# Refining a nanobody against a bacterial carrier domain protein

The target was a bacterial carrier domain-containing protein, possibly one domain of a longer chain.

Target sequence: MKHEQLVREFFARNAASSLPEGQDGLDVYYLDAGLIDSFGIVTMISDFESALGITFTAEDMQSYEFQTVGGLIGILDRLAASSAA

The site was mostly helical, with hydrophobic residues such as L31, I41, M61 and F66 alongside the acidic D32 and E49. The binder was a 124-residue nanobody, numbered sequentially along its chain, that engaged it through the CDR1 and CDR3 loops.

Starting nanobody: QVQLVESGGGLVQAGGSLRLSCAASGRTDILYAMGWFRQAPGKEREFVAAIRLKSGSTYYADSVKGRFTISRDNAKNTVYLQMNSLKPEDTAVYYCAAQIMLGDPRSESWYIYWGQGTQVTVSS

Predicted complex (target, then binder):
């Protein structure tokens, strides 16, 4: 997971509470658990797209993966790899 | 970035009808669902209706079932709320809202973008 630290740092700066370490943190449903709110989601998308030069697709955002910390990292890894061609 | 603009609100007598419109602009390709919420003075904002933009599946609060119909025009990126048999208790500010993530269409917390609202007043 190339972007785990980037994602954990985002939640460290922006979230209402800290993520658990290890796999327990990766399984968190960050919006449903209240870690960030809907405004935080808009910020999250903008920050990662800008920082990585990527664009989330509708398919990415509407996936089950987009709802968890670990799934989000996986999407970022895939999108960053695709744009680095 | 998505912007939502409501229109069609106004004053109407009980038993009458209004049609609300919500036009989406900007990055509309990412929208999963759109819906309507309302807030009367001194009350919490409540769910009214929602539609999933791909499937066309619709959802209604019990208080409006059979009277209100939500629909979409994908070509115009616009969602409509047809409100029939209006009652004084339907008086509220009506907000358009949109989801981008796969979530509960009835839950306000899943709606990322919000319009500024349009007033609906139903006189007796």
């Amino acid at each position: 997971m190339k972007h785990e630290q980037l994602v954990r740092e985002f939640f460290a700066r922006n979230a209402a509470s800290s993520l658990p370490e290890g796999q327990d943190g990766l399984d968190v449903y960050y919006l449903d658990a209240g870690l960030i709110d809907s405004f935080g989601i808009v910020t999250m998308i903008s920050d990662f797209e800008s920082a990585l030069g990527i664009t989330f697709t509708a398919e990415d955002m509407q996936s089950y993966e987009f709802q968890t910390v670990g799934g989000l990292i996986g999407i970022l890894d895939r999108l960053a790899a695709s744009s680095a061609a | 970035q998505v912007q939502l603009v409501e229109s069609g609100g106004g004053l109407v007598q009980a038993g009458g009808s209004l049609r609300l419109s919500c036009a989406a602009s900007g990055r509309t390709d990412i929208l999963y669902a759109m819906g309507w919420f309302r807030q009367a003075p001194g009350k919490e904002r409540e769910f009214v209706a929602a539609i999933r933009l791909k499937s066309g599946s619709t959802y209604y609060a019990d208080s409006v079932k059979g009277r209100f119909t939500i629909s979409r025009d994908n070509a115009k990126n616009t969602v409509y709320l047809q409100m029939n048999s209006l009652k004084p208790e339907d008086t509220a500010v009506y907000y358009c809202a949109a989801q981008i993530m796969l979530g509960d269409p009835r839950s306000e917390s899943w709606y990322i973008y919000w319009g500024q609202g349009t007033q609906v007043t139903v006189s007796s």

All structures and binding outcomes here were computed, not measured. Each round modified the baseline, the best design so far.

## Round 1: R to P at position 27, L to V at position 102

Computed binding fell sharply with these two replacements. Binder R27 had formed a salt bridge with target E49 and a hydrogen bond to the F56 backbone, which proline's side chain cannot do. Binder L102 had rested against target Y64. No reliable pose emerged, and neither replacement could be blamed alone.

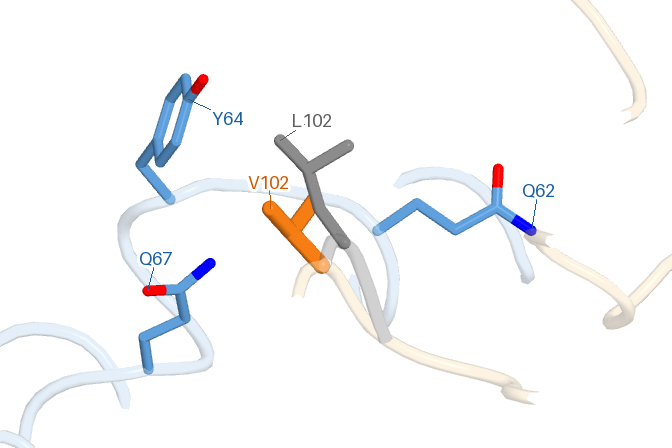
L to V at position 102 near target Q62, Y64 and Q67, with the old side chain gray, the new one orange and target residues blue. Only one of the repeated predictions is pictured each time, with dashes for its possible hydrogen bonds; the discussion ignores those that don't recur across predictions.

## Round 2: M to I at position 101

Isoleucine made the nanobody less likely to bind, by the model. In CDR3, M101 had nestled among target L31, I41, F66 and Q67. The variant's placement was uncertain, but a shorter, branched side chain may fit there less well than flexible methionine.

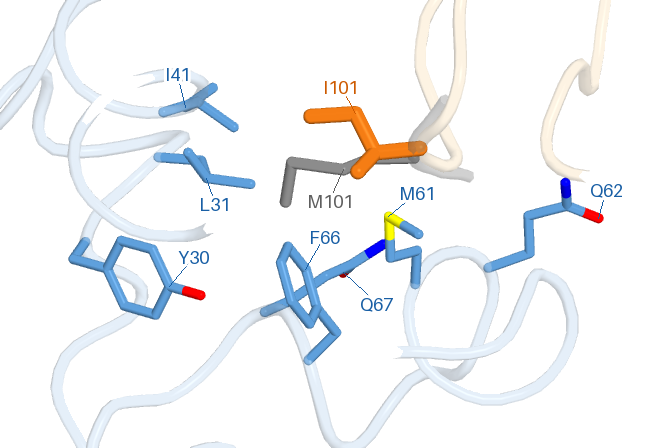
M to I at position 101, near target L31, I41, F66 and Q67.

## Round 3: I to L at position 30

The modelled interface deteriorated with leucine. This CDR1 residue still lay against target M61, kept its backbone hydrogen bond to Q62, and additionally reached T57 and A58. The contacts did not explain the loss.

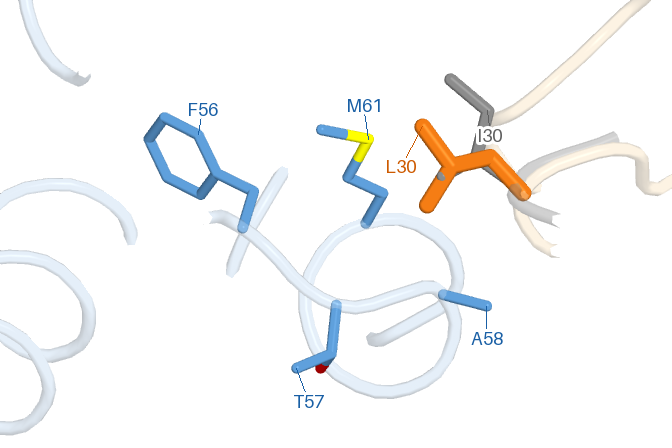
I to L at position 30, near target T57, A58 and M61.

## Round 4: S to K at position 109

With lysine, computed binding went up, and this design became the baseline. The CDR3 serine had only grazed target L31. Lysine lay against target D32, forming a salt bridge and a hydrogen bond to its backbone. A long, positive side chain probably suited this acidic spot.

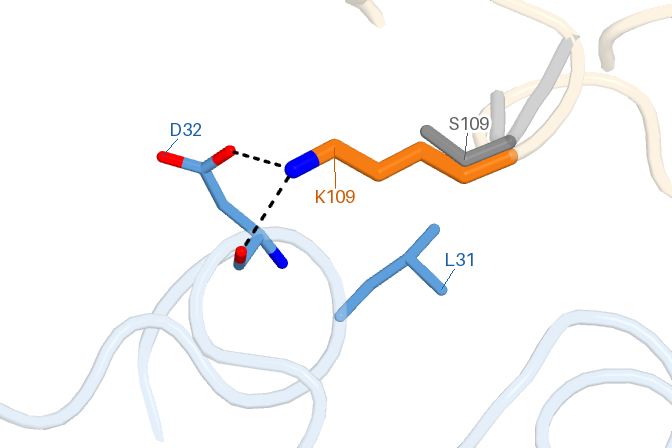
S to K at position 109, near target L31 and D32.

## Round 5: L to I at position 31, L to F at position 102

This pair left computed binding about level, so the baseline stayed. Binder residue 31 only brushed target Q62, before and after. Binder F102 kept leucine's packing on target Q62 and backbone hydrogen bond to Q67, and added Y64 without evident benefit.

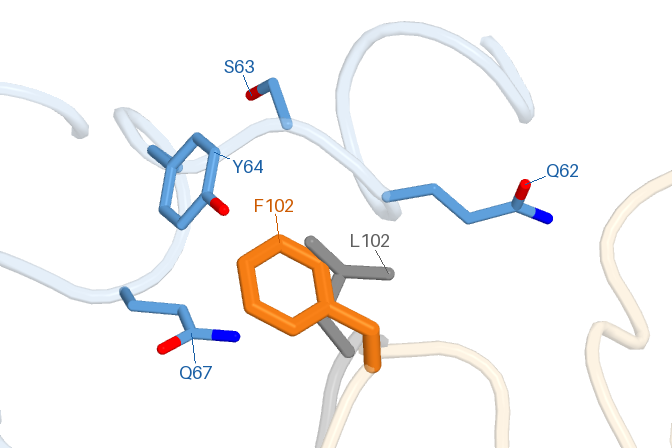
L to F at position 102, near target Q62, Y64 and Q67.

## Round 6: I to P at position 30

Proline made the design much less likely to bind, by the model. The contacts with target M61 and Q62 survived, and A58 was added. Since leucine had also fared worse, isoleucine's particular shape may matter, and proline may have further constrained the loop.

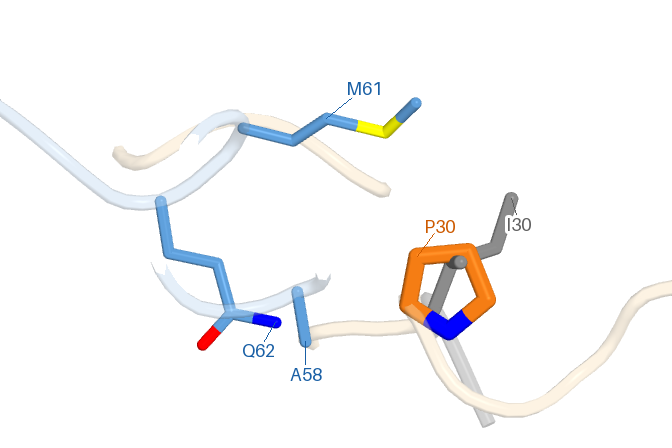
I to P at position 30, near target A58, M61 and Q62.

## Round 7: M to Y at position 101

Computed binding dropped steeply with tyrosine, and the complex could not be modelled reliably. A broad, rigid ring probably could not take methionine's place among target L31, I41, F66 and Q67.

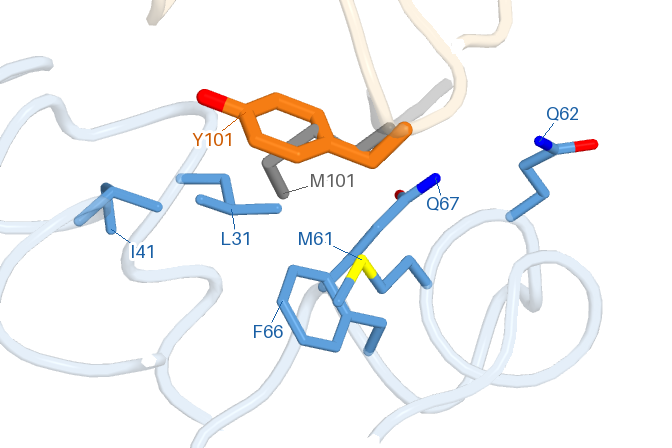
M to Y at position 101, near target L31, I41, F66 and Q67.

## Round 8: D to Y at position 29, W to Y at position 110

The modelled interface improved, and both replacements were carried forward. Binder Y110 lay against target L31 and D32 as tryptophan had, and added a hydrogen bond to D32. Binder Y29 skimmed target T55, F56 and A58, where aspartate had skimmed only A58.

The gain came although binder K109 lost its packing and salt bridge with target D32, and binder L102 its hydrogen bond to Q67. Either tyrosine, or both, could have been responsible.

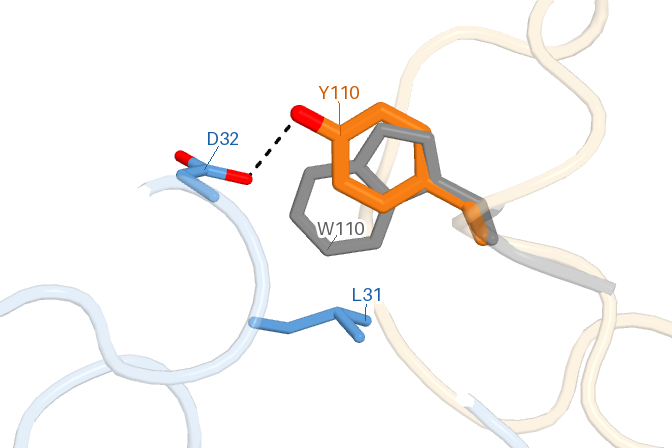
W to Y at position 110, near target L31 and D32.

## Round 9: I to Y at position 112

Here the modelled interface deteriorated badly. Tyrosine kept isoleucine's contacts with target S38 and I41 and reached L31. However, binder I100 lost its packing on target M61, M101 its packing on L31, and K109 its hydrogen bond to D32. The bulky ring may have displaced its CDR3 neighbours.

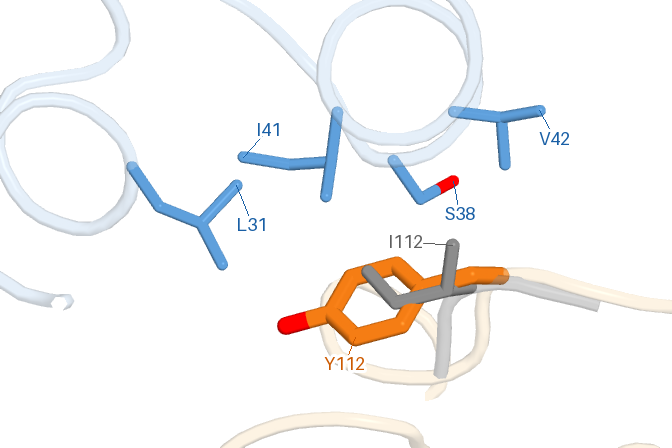
I to Y at position 112, near target L31, S38 and I41.

## Round 10: R to W at position 27, Y to L at position 32

By the model, this variant was far less likely to bind. Tryptophan could not reproduce arginine's salt bridge with target E49, and leucine removed the ring that had rested on target Q62. No dependable pose was found, and either loss could have mattered.

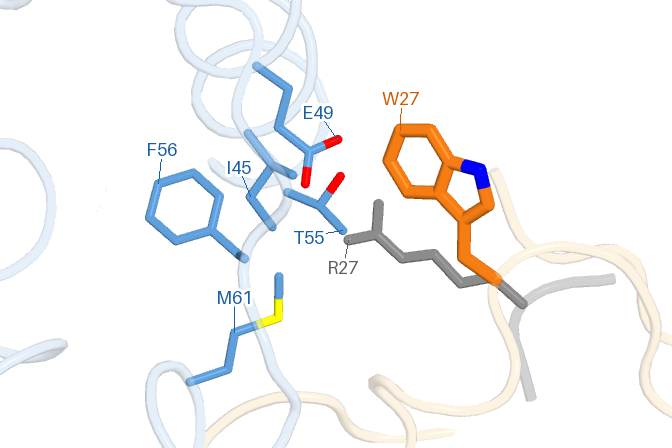
R to W at position 27, near target E49, T55 and F56.

## Round 11: L to H at position 31, M to K at position 101

Computed binding went down heavily, and no trustworthy pose remained. Binder L31 had scarcely met target Q62, whereas M101 had sat in a largely hydrophobic cluster. Placing a charge there was the likelier cause, though histidine's effect was not isolated.

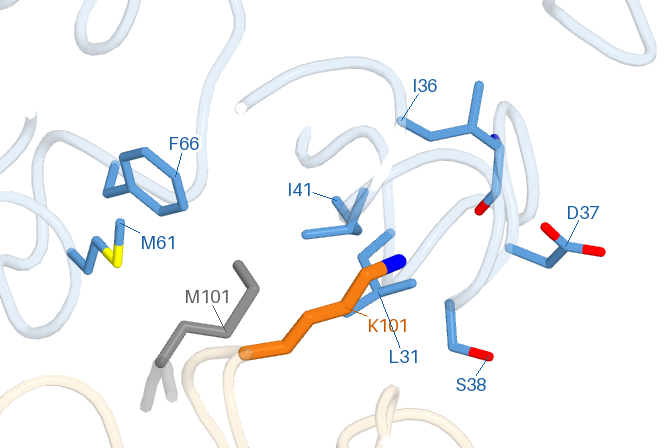
M to K at position 101, laid onto the earlier design's pose, near target L31, I41 and F66.

## Round 12: I to F at position 30, I to A at position 112

Together these replacements lowered computed binding. Binder F30 kept the contacts with target M61 and Q62 and added A58, while the small A112 retained target S38 but lost I41. Binder Y111 gained a backbone hydrogen bond to S38, and K109 traded its hydrogen bond to target D32 for a salt bridge. The two replacements' effects could not be separated.

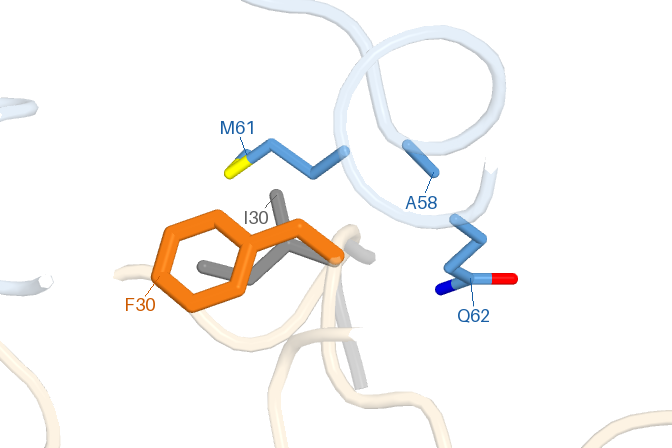
I to F at position 30, near target A58, M61 and Q62.

## Round 13: I to L at position 30

On the current baseline, leucine again made binding less likely, by the model. It added target T57 and A58 as before, and binder I112 gained contact with target V42. Touching more residues did not ensure a better prediction.

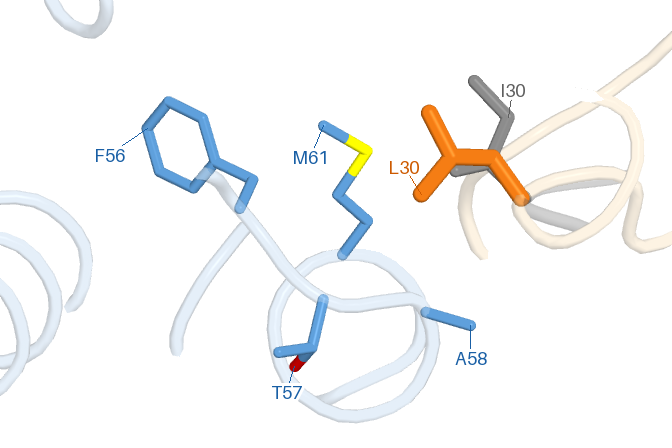
I to L at position 30, near target F56, T57, A58 and M61.

## Round 14: Y to M at position 32

The modelled interface deteriorated greatly with methionine. It still lay against target Q62, and binder L102 even regained its hydrogen bond to Q67. The contacts left this unexplained, though tyrosine's flat ring may support Q62 or the binder's own loops better.

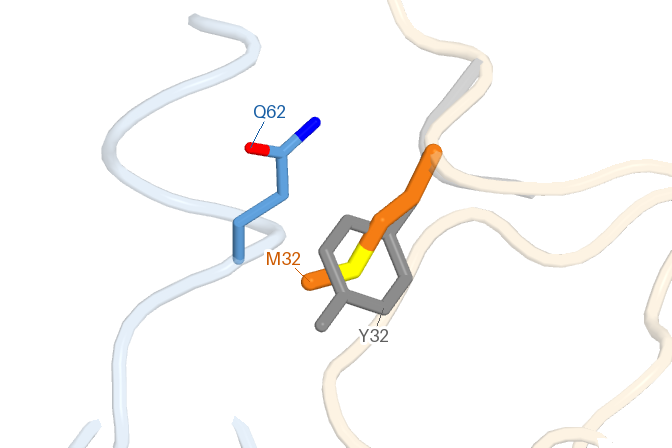
Y to M at position 32, near target Q62.

## Round 15: L to P at position 102, K to S at position 109

A large fall in computed binding followed this pair. Proline kept target Q62 but lost Y64, while serine gave up lysine's hydrogen bond to target D32 and only grazed L31. Binder I30 also lost its hydrogen bond to Q62. Undoing round 4 probably contributed, but proline's share was unknown.

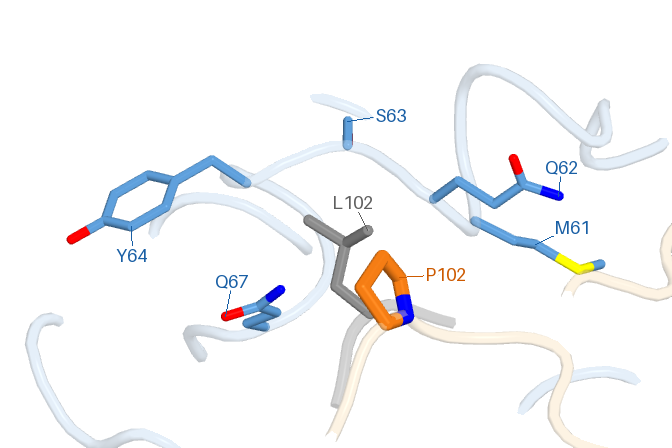
L to P at position 102, near target Q62, Y64 and Q67.

## Round 16: L to F at position 102

Phenylalanine alone made the design less likely to bind, by the model. It lay against target Y64 and Q67, whereas leucine had covered Q62 and Y64. With the neutral pair in round 5, this suggested that a larger ring offered no advantage here.

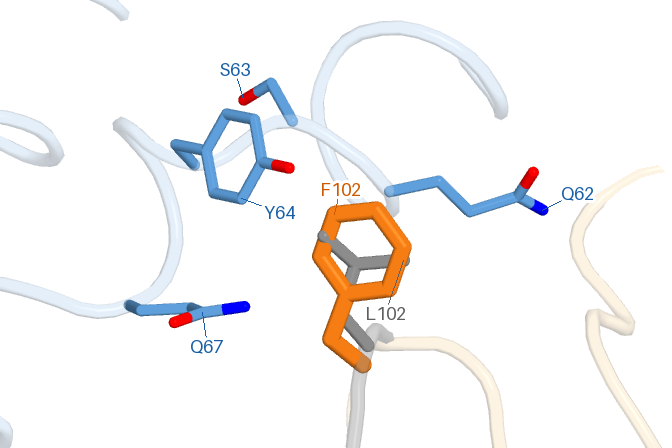
L to F at position 102, near target Q62, Y64 and Q67.

## Round 17: I to N at position 112

Computed binding went up with asparagine, which joined the baseline. Isoleucine's packing on target S38 and I41 gave way to a hydrogen bond to the S38 backbone. Binder Y111 also gained a backbone hydrogen bond to S38, and framework W114 settled against target F39. Binder K109 exchanged its hydrogen bond to target D32 for a salt bridge, while I100 lost its packing on M61.

Alanine had accompanied similar shifts at Y111 and K109, and tyrosine had fared poorly. A compact side chain able to hydrogen-bond therefore seemed to suit this position.

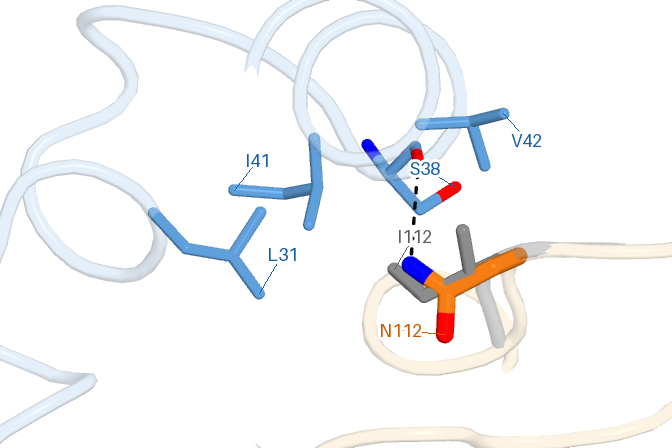
I to N at position 112, near target S38, I41 and V42.

## Round 18: I to L at position 100

The modelled interface was essentially unchanged by leucine, so isoleucine stayed. Both sat loosely near target I45, M61 and Q62, with leucine brushing V42 instead of I41. Such light contact probably left little to gain or lose.

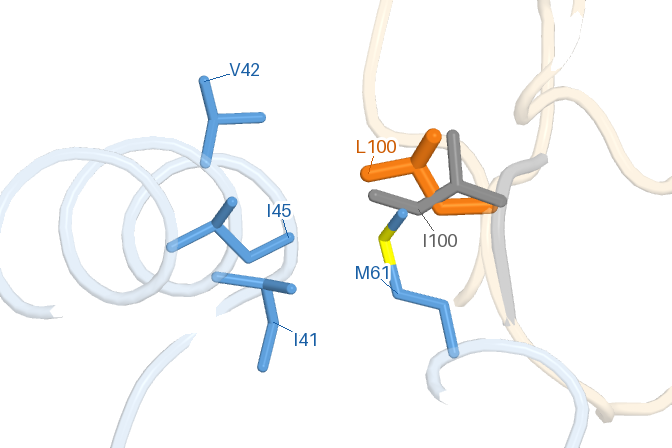
I to L at position 100, near target I41, V42, I45 and M61.

## The resulting design

The best design came from round 17 and carried D to Y at position 29, S to K at position 109, W to Y at position 110 and I to N at position 112. Its interface was confidently modelled, and its computed binding was far above the starting nanobody's.

Final nanobody: QVQLVESGGGLVQAGGSLRLSCAASGRTYILYAMGWFRQAPGKEREFVAAIRLKSGSTYYADSVKGRFTISRDNAKNTVYLQMNSLKPEDTAVYYCAAQIMLGDPRSEKYYNYWGQGTQVTVSS

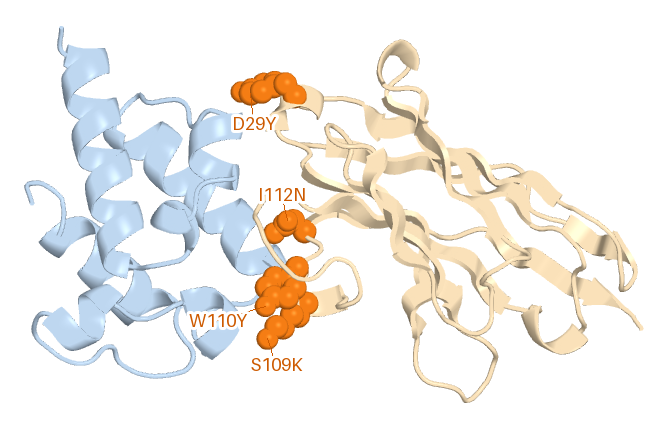
The whole final complex, with the target pale blue, the binder pale orange and side chains that differ from the start as orange spheres.

## What this target wants from a binder

In CDR3, the predictions favored flexible, uncharged M101 among target L31, I41, F66 and Q67, with aliphatic L102 against Q62 and Y64. Around target D32 they favored positive K109 and hydrogen-bonding Y110, although Y110 was only tested together with Y29. Compact, polar N112 suited the target S38 backbone, while binder Y113 and W114 covered target V42 and F39.

In CDR1, they favored I30 against target M61 and aromatic Y32 against Q62. Positive R27 opposite target E49 also appeared worth keeping, though it was never replaced alone.

The predictions argued against branched, aromatic or charged replacements at binder position 101, a bulky ring at 112, and any of the tested substitutes for I30 or Y32. Every variant that introduced proline into these loops also fared much worse in the model.